The target is the double-stranded RNA-binding domain (DRBM) of ribonuclease 3 from Listeria monocytogenes serotype 4b. The site spans helices, strands and loops, and mixes hydrophobic side chains with polar and charged ones.

Target sequence: DYKTQLQEIVQRDRDVLIEYDILGETGPAHNKAFDAQVIVNGQVLGKGSGRTKKQAEQSAAQFAINQLTH

The binder is a 124-residue nanobody, starting from: EVQLLESGGGEVQPGGSLRLSCAASGFTSSLKALSWYRQAPGKQREWVSTIFKSGFALYAESVKGRFTISRDNAKNTLYLQMSSLRAEDTAVYYCARLARGVLFSRRPEDFDVWGQGTLVTVKP

Folding the sequences together gives this model.
């Protein structure tokens, strides 16, 4: 679970806030794509997409983890 | 062994600009996240900004929009471009390496290599 992994990575600094936003959705009803971003300490760390809002957030979290672990 | 050395400090008038550099030498393949900290006389060391090897950057609210952190991974050099300087920015500025095994932190105790510092004085 990438959202849980990201939380564990940043929780070392207890003052850091993680927020997820759904930026929008696209596509026809039977093939929706959701776009999400994750915000860490008030700055966007990752963006992602998925067929559900939850999957989009997981994709954003995975992107964020890659930015930190590189 | 990694060593960090800051330069570029000096005196400026309010509203002025300075560019700080931090040269890394030694075992530089271990450099993932690098940060600037500052310490004004009589105050605790304060986090300023962090940049990751990926280029992602974070800033303290007090410097957001005025300071820009950057790094040149090929030269193993960290920069801090400071603009719109204010008297409260007066401090010794340090660069620091995030300890290996720590992926994210702004706590100074999670940084294991520190430079000697470079003094920035913004006249009142």
């Amino acid at each position: 679970d990438y959202k849980t992994q990201l939380q564990e990575i940043v929780q070392r600094d207890r003052d850091v806030l993680i927020e997820y936003d759904i930026l929008g959705e696209t596509g026809p009803a039977h093939n929706k794509a959701f776009d999400a971003q994750v915000i860490v300490n008030g700055q966007v760390l990752g963006k992602g997409s998925g067929r559900t809002k939850k999957q989009a957030e997981q994709s954003a979290a995975q992107f964020a983890i890659n930015q930190l672990t590189h | 062994e990694v060593q960090l050395l800051e330069s570029g400090g000096g005196e400026v008038q309010p509203g002025g600009s300075l560019r700080l550099s931090c040269a890394a030498s030694g075992f530089t393949s271990s450099l993932k996240a690098l940060s600037w900290y500052r310490q004004a006389p009589g105050k605790q060391r304060e986090w300023v900004s962090t940049i990751f090897k990926s280029g992602f950057a974070l800033y303290a609210e007090s410097v957001k929009g005025r300071f820009t952190i950057s790094r040149d991974n090929a030269k193993n050099t960290l920069y801090l471009q400071m603009s719109s300087l204010r008297a409260e920015d007066t401090a010794v500025y340090y660069c620091a390496r995030l300890a290996r095994g720590v992926l994210f932190s702004r706590r100074p105790e999670d940084f294991d290599v520190w430079g000697q510092g470079t003094l920035v004085t913004v006249k009142p």

All structures and binding outcomes here are computed predictions, not measurements. Numbering is sequential along each chain, without an antibody scheme. Swapped residues always belong to the binder, and the residues they touch belong to the target.

## Round 1: positions 54 and 107

We begin with aspartate in place of Ser54 in CDR2 and tryptophan in place of Arg107 in CDR3. The old residues hydrogen-bond to the backbones of target Gln67 and Arg12, respectively. The predicted verdict is strongly destabilizing for binding. No reliable pose emerges, so neither swap can be singled out.

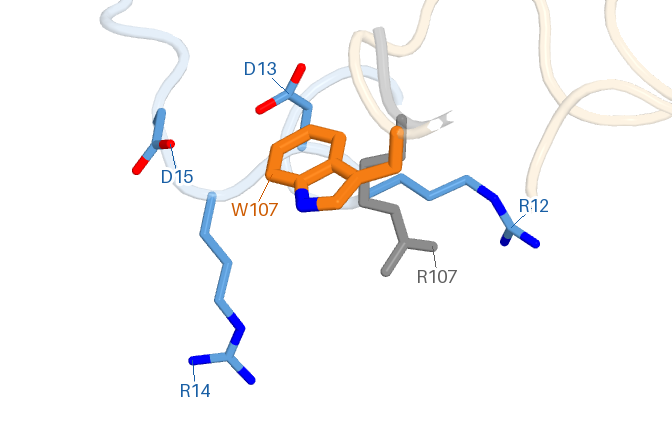
Tryptophan (new, orange) in place of Arg107 (old, gray), overlaid on the earlier pose near target Arg12 and Asp13 (blue). Only one of the repeated predictions is pictured each time, with dashes for its possible hydrogen bonds; the discussion ignores those that don't recur across predictions.

## Round 2: positions 54 and 58

Next come glutamine in place of Ser54, the partner of Gln67, and valine in place of Leu58, which rests against Gln43. With both present, predicted binding is weaker than for the starting design. The pose is uncertain, though glutamine may be too long to reproduce serine's hydrogen bond.

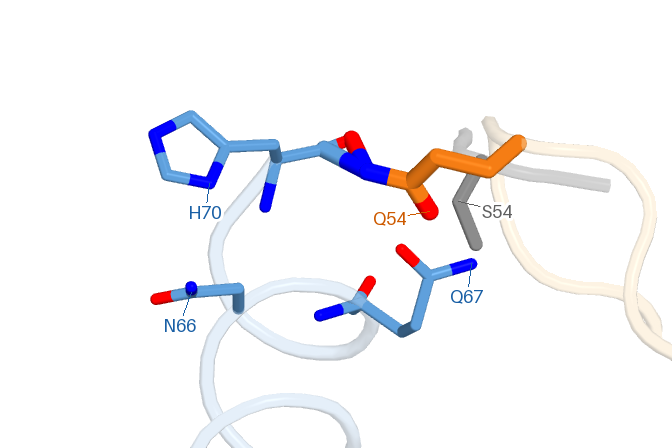
Glutamine in place of Ser54, near target Gln67 and His70.

## Round 3: positions 52 and 104

This round puts isoleucine in place of Phe52, which touches Leu68, and methionine in place of Phe104, which nestles among Val10, Val16, Val40 and Leu68. The computed binding call is a large loss. There is no trustworthy pose to inspect, but this hydrophobic surface may prefer broad, rigid rings.

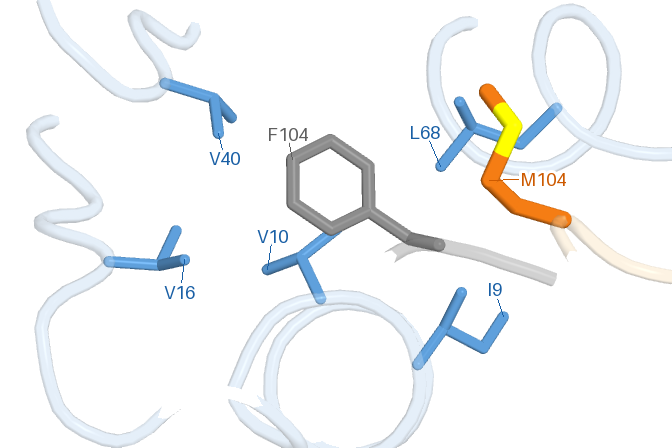
Methionine in place of Phe104, near target Val10, Val16, Val40 and Leu68.

## Round 4: positions 52 and 106

The swaps are tyrosine in place of Phe52, against Leu68, and methionine in place of Arg106. That arginine makes a salt bridge and a backbone hydrogen bond with Asp13, and also hydrogen-bonds to Asn41. The variant is predicted to bind more tightly and becomes the running best.

Tyr52 keeps Leu68, and Met106 lies against Asn41. Elsewhere in the binder, Phe104 reaches Ile9, while Arg107 loses its hydrogen bond to Arg12. The lost polar contacts appear dispensable, although this round alone cannot assign credit.

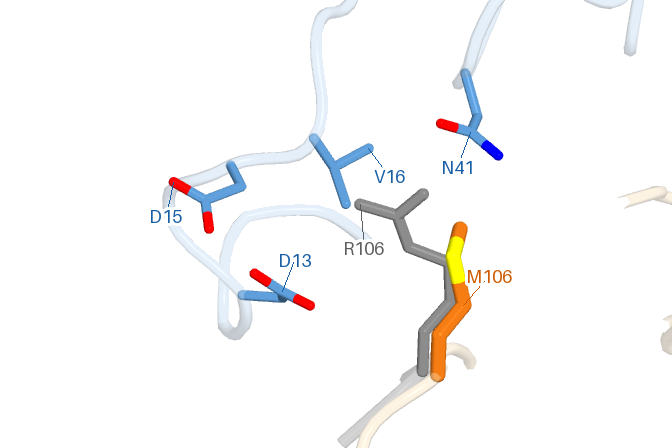
Methionine in place of Arg106, near target Asp13 and Asn41.

## Round 5: positions 104 and 110

Now we try tyrosine in place of Phe104, on the hydrophobic patch, and glycine in place of Asp110, which forms a salt bridge with Arg12. The modelled verdict is neutral for binding, and neither swap is kept.

Tyr104 hydrogen-bonds to Asn41 but leaves Ile9 and Val16, and the salt bridge disappears. Binder Tyr59 and Ser105 gain hydrogen bonds as Ser54 releases Gln67. Gains and losses may cancel.

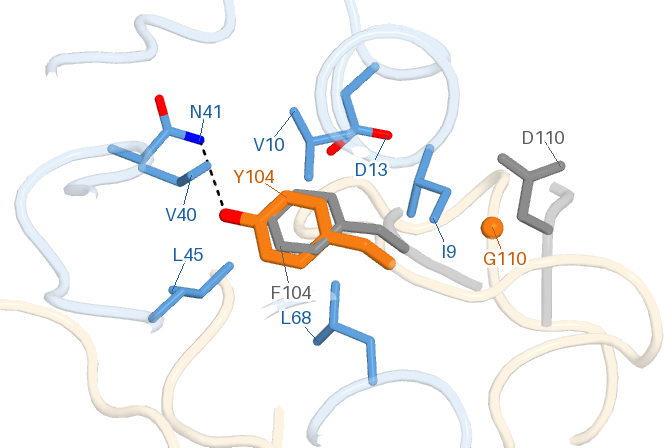
Tyrosine in place of Phe104 and glycine in place of Asp110, with target Val10, Val40 and Asn41.

## Round 6: positions 54 and 102

Tyrosine goes in place of Ser54, which bonds to Gln67, and lysine in place of Val102, which grazes Arg12. With these swaps, expected binding is weaker than for the running best. Tyr54 trades Gln67 for His70, and Lys102 finds no stable partner. The missing hydrogen bond could be responsible, as could positive charge near target Arg12.

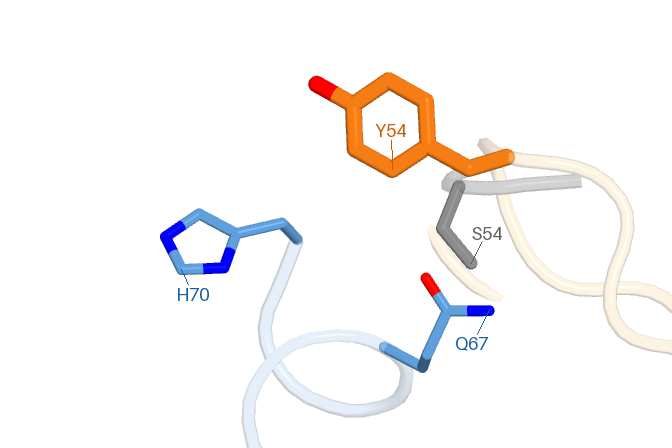
Tyrosine in place of Ser54, near target Gln67 and His70.

## Round 7: position 56

The single swap is leucine in place of Phe56, a CDR2 residue now lying against Leu45 and Leu68. The predicted binding call is a gain, and the swap is carried forward. Leu56 settles against Gln67, and the backbone of binder Tyr59 hydrogen-bonds to Gln43. The smaller side chain probably lets CDR2 sit better along the target's strand.

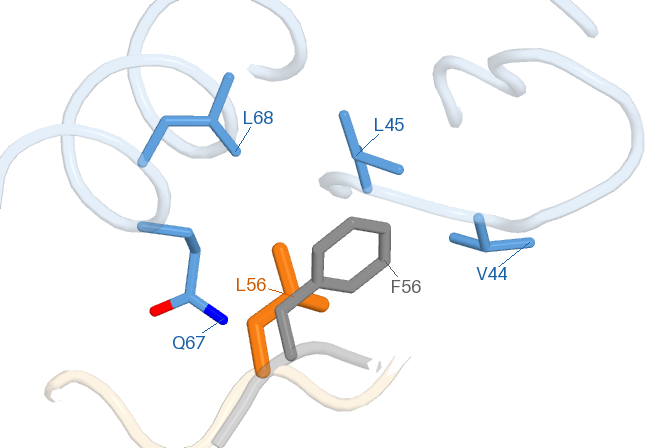
Leucine in place of Phe56, near target Leu45, Gln67 and Leu68.

## Round 8: positions 58 and 103

Here we have tyrosine in place of Leu58, beside Gln43, and isoleucine in place of Leu103, which touches Ile9 and Thr69. This variant is modelled to bind more loosely. Both positions keep their partners, and binder Ile103 and Leu56 also reach Leu68, while Val102 leaves Arg12. The contacts do not clearly explain the decline.

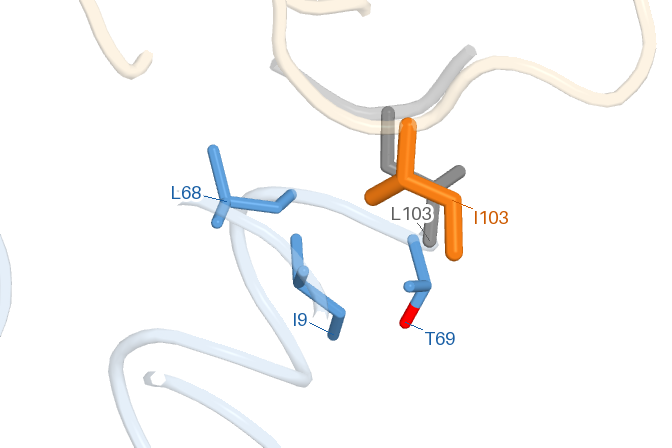
Isoleucine in place of Leu103, near target Ile9, Leu68 and Thr69.

## Round 9: positions 104 and 105

Valine goes in place of Phe104, on the hydrophobic patch, and glutamine in place of Ser105, which only brushes Arg12. The computed verdict is strongly destabilizing for binding. No dependable pose results, but valine is plausibly too short to cover the surface that the ring spans.

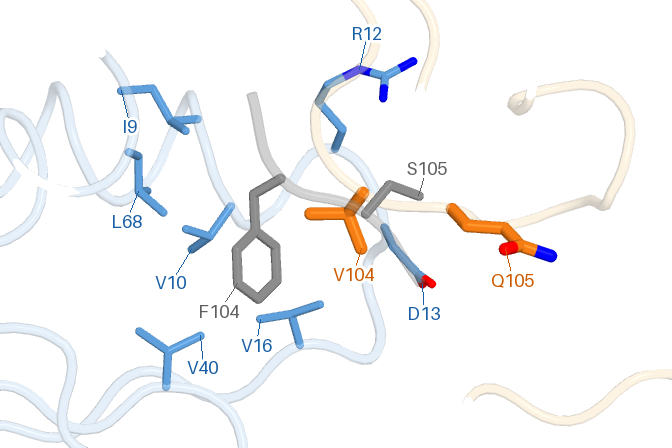
Valine in place of Phe104 and glutamine in place of Ser105, overlaid on the earlier pose near target Val10, Arg12 and Val40.

## Round 10: position 52

Phenylalanine returns in place of Tyr52, which leans on Leu68. With the hydroxyl gone, predicted binding is weaker than for the running best. Phe52 still touches Leu68, so the contacts offer no explanation. The reversal does isolate a preference for tyrosine, suggesting that it contributed in round 4.

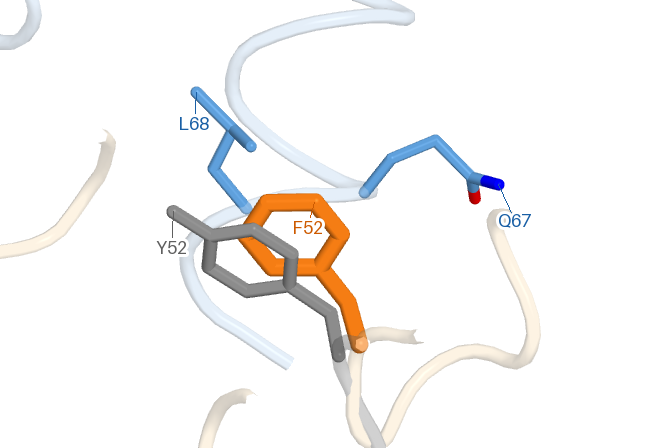
Phenylalanine in place of Tyr52, near target Gln67 and Leu68.

## Round 11: position 106

We try glutamine in place of Met106, which now only skims Asn41. The modelled binding call is no change, so methionine stays. Gln106 touches Asn41 just as lightly, suggesting a peripheral position that accepts polar and nonpolar side chains alike.

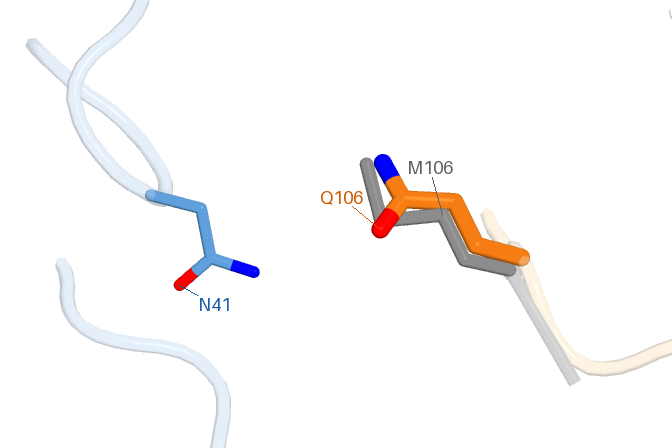
Glutamine in place of Met106, near target Asn41.

## Round 12: positions 54 and 59

The swaps are glycine in place of Ser54, which hydrogen-bonds to the backbones of Gln67 and His70, and aspartate in place of Tyr59, whose backbone bonds to Gln43. The variant is expected to bind more loosely.

Asp59 preserves the backbone bond and binder Leu58 reaches Leu45, but Gly54 retains only a faint touch on His70. Losing serine's bonds seems the likelier cause, though it is not isolated.

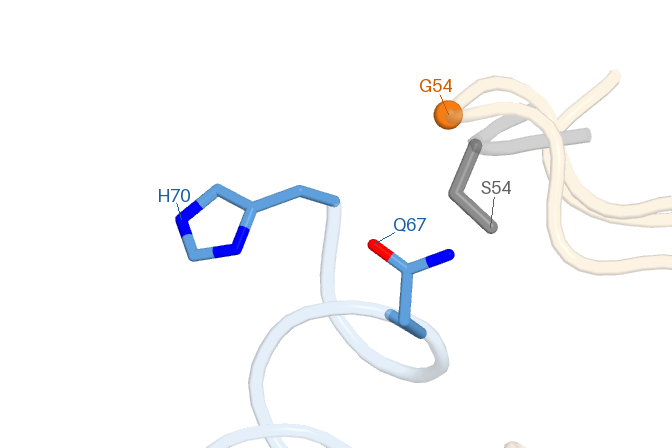
Glycine in place of Ser54, near target Gln67 and His70.

## Round 13: positions 102 and 103

Isoleucine goes in place of Val102, against Arg12, and tyrosine in place of Leu103, against Ile9 and Thr69. The predicted verdict is neutral for binding, and the running best stands. Both new residues keep the same partners, so these positions may have room for extra bulk.

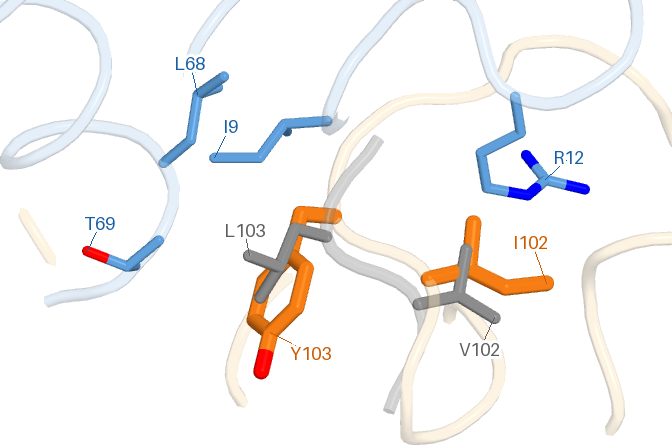
Isoleucine in place of Val102 and tyrosine in place of Leu103, near target Ile9, Arg12 and Thr69.

## Round 14: position 58

This round puts serine in place of Leu58, which lies against Gln43. With serine there, computed binding is far weaker than for the running best.

Ser58 keeps Gln43 and hydrogen-bonds to the backbone of Val44, but the pose shifts. Binder Ser54 exchanges its bond to the Gln67 backbone for another to that residue, Leu56 leaves Gln67, and Tyr52 reaches Leu45 and Gln67. Leucine's bulk probably holds CDR2 in register, a role the new hydrogen bond cannot fill.

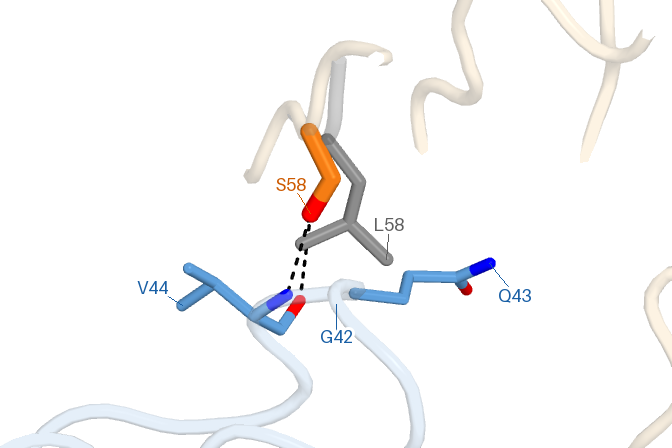
Serine in place of Leu58, with the old binder overlaid on the new pose near target Gln43 and Val44.

## Round 15: positions 56 and 110

Phenylalanine returns in place of Leu56, beside Gln67, along with serine in place of Asp110, the salt-bridge partner of Arg12. The predicted binding call is a large loss.

Phe56 touches Leu45 and Gln67, while binder Ser110 and Val102 both lose Arg12. New hydrogen bonds from Ser105 and Met106 to target Asp13 do not compensate. Undoing round 7 likely costs something, and the broken salt bridge may add to it.

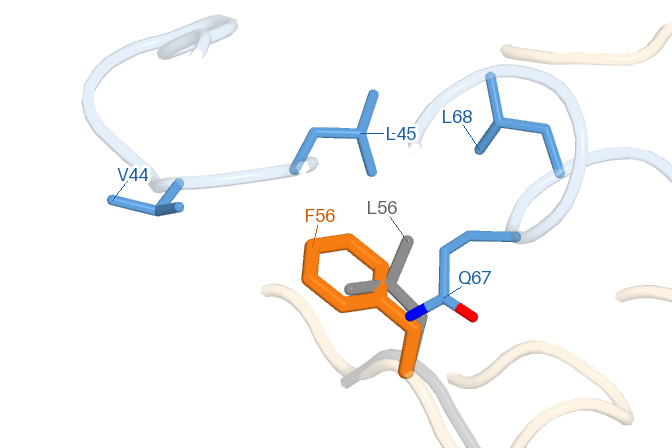
Phenylalanine in place of Leu56, near target Leu45 and Gln67.

## Round 16: positions 102 and 104

We pair isoleucine in place of Val102, against Arg12, with tyrosine in place of Phe104, among Val10, Val16, Val40 and Leu68. The variant is predicted to bind more tightly and becomes the running best.

Those contacts all persist, and Tyr104 also reaches Leu45, perhaps covering the patch more fully. Neither swap is isolated. Each appeared earlier in a neutral pair, where its companion may have masked a benefit.

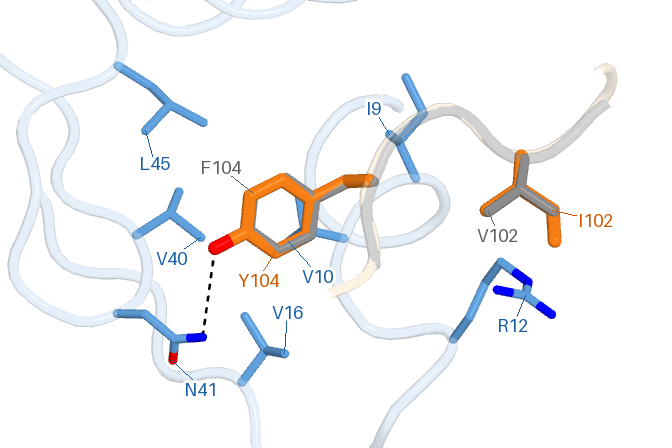
Isoleucine in place of Val102 and tyrosine in place of Phe104, near target Arg12, Val40 and Leu45.

## Round 17: positions 104 and 110

Glutamate goes in place of Tyr104, on the hydrophobic patch, and arginine in place of Asp110, which pairs with Arg12. The modelled verdict is strongly destabilizing for binding, with no reliable pose. Burying a charge among nonpolar residues and facing arginine with arginine are both plausible penalties.

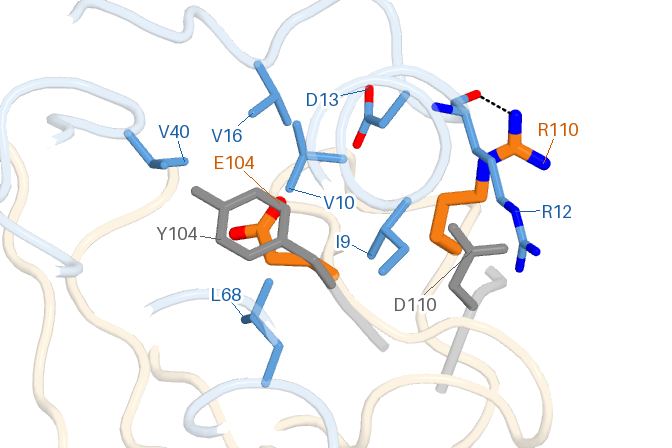
Glutamate in place of Tyr104 and arginine in place of Asp110, overlaid on the earlier pose near target Val10, Arg12 and Val40.

## Round 18: positions 32 and 104

The swaps are threonine in place of Lys32, a CDR1 residue grazing Leu68 and Thr69, and valine in place of Tyr104, which spans the hydrophobic patch. With both present, predicted binding is far weaker than for the running best.

Thr32 only brushes Leu68, and Val104 keeps just Val10 and Leu68. Binder Leu103 loses Thr69, and Asp110 loses its salt bridge. As in round 9, valine probably leaves the patch underfilled.

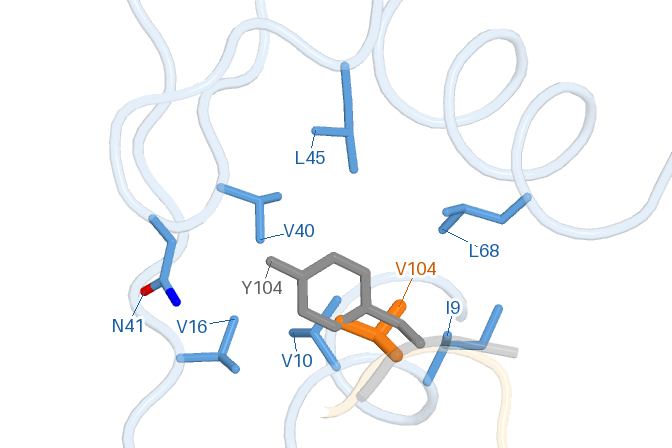
Valine in place of Tyr104, near target Val10, Val16, Val40, Leu45 and Leu68.

## What the predictions favor

The overall best is the round 16 design, carrying Tyr52, Leu56, Ile102, Tyr104 and Met106. Its interface is confidently modelled, and its predicted binding is far better than at the start.

Final sequence: EVQLLESGGGEVQPGGSLRLSCAASGFTSSLKALSWYRQAPGKQREWVSTIYKSGLALYAESVKGRFTISRDNAKNTLYLQMSSLRAEDTAVYYCARLARGILYSMRPEDFDVWGQGTLVTVKP

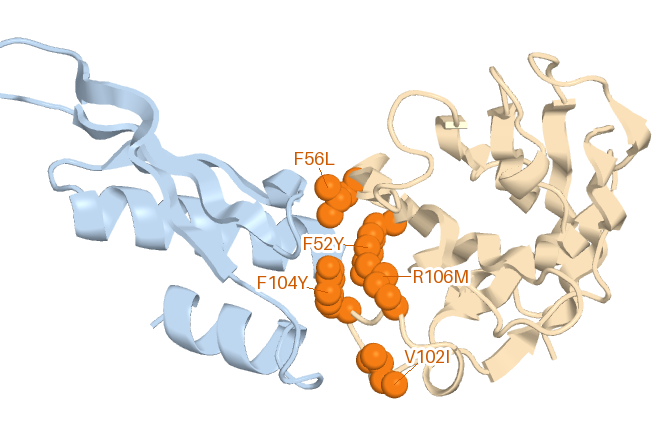
The final complex, with the target pale blue, the binder pale orange and side chains that differ from the start as orange spheres.

In CDR3, the predictions favor an aromatic ring at position 104, covering target Val10, Val16, Val40, Leu45 and Leu68. Beside it, hydrophobic Leu103 meets target Ile9 and Thr69, while Ile102 and acidic Asp110 engage target Arg12. Position 106 accepts methionine or glutamine.

In CDR2, they favor tyrosine at 52 against target Leu68, a small hydrogen-bonding serine at 54 and leucine at 56 against target Gln67, and leucine at 58 against target Gln43, which the backbone of position 59 also engages.

Single swaps argue against phenylalanine at 52 or 56 and especially serine at 58. Paired swaps argue, less directly, against replacing Ser54, putting a nonaromatic residue at 104, or bringing positive charge toward target Arg12 from positions 102 or 110.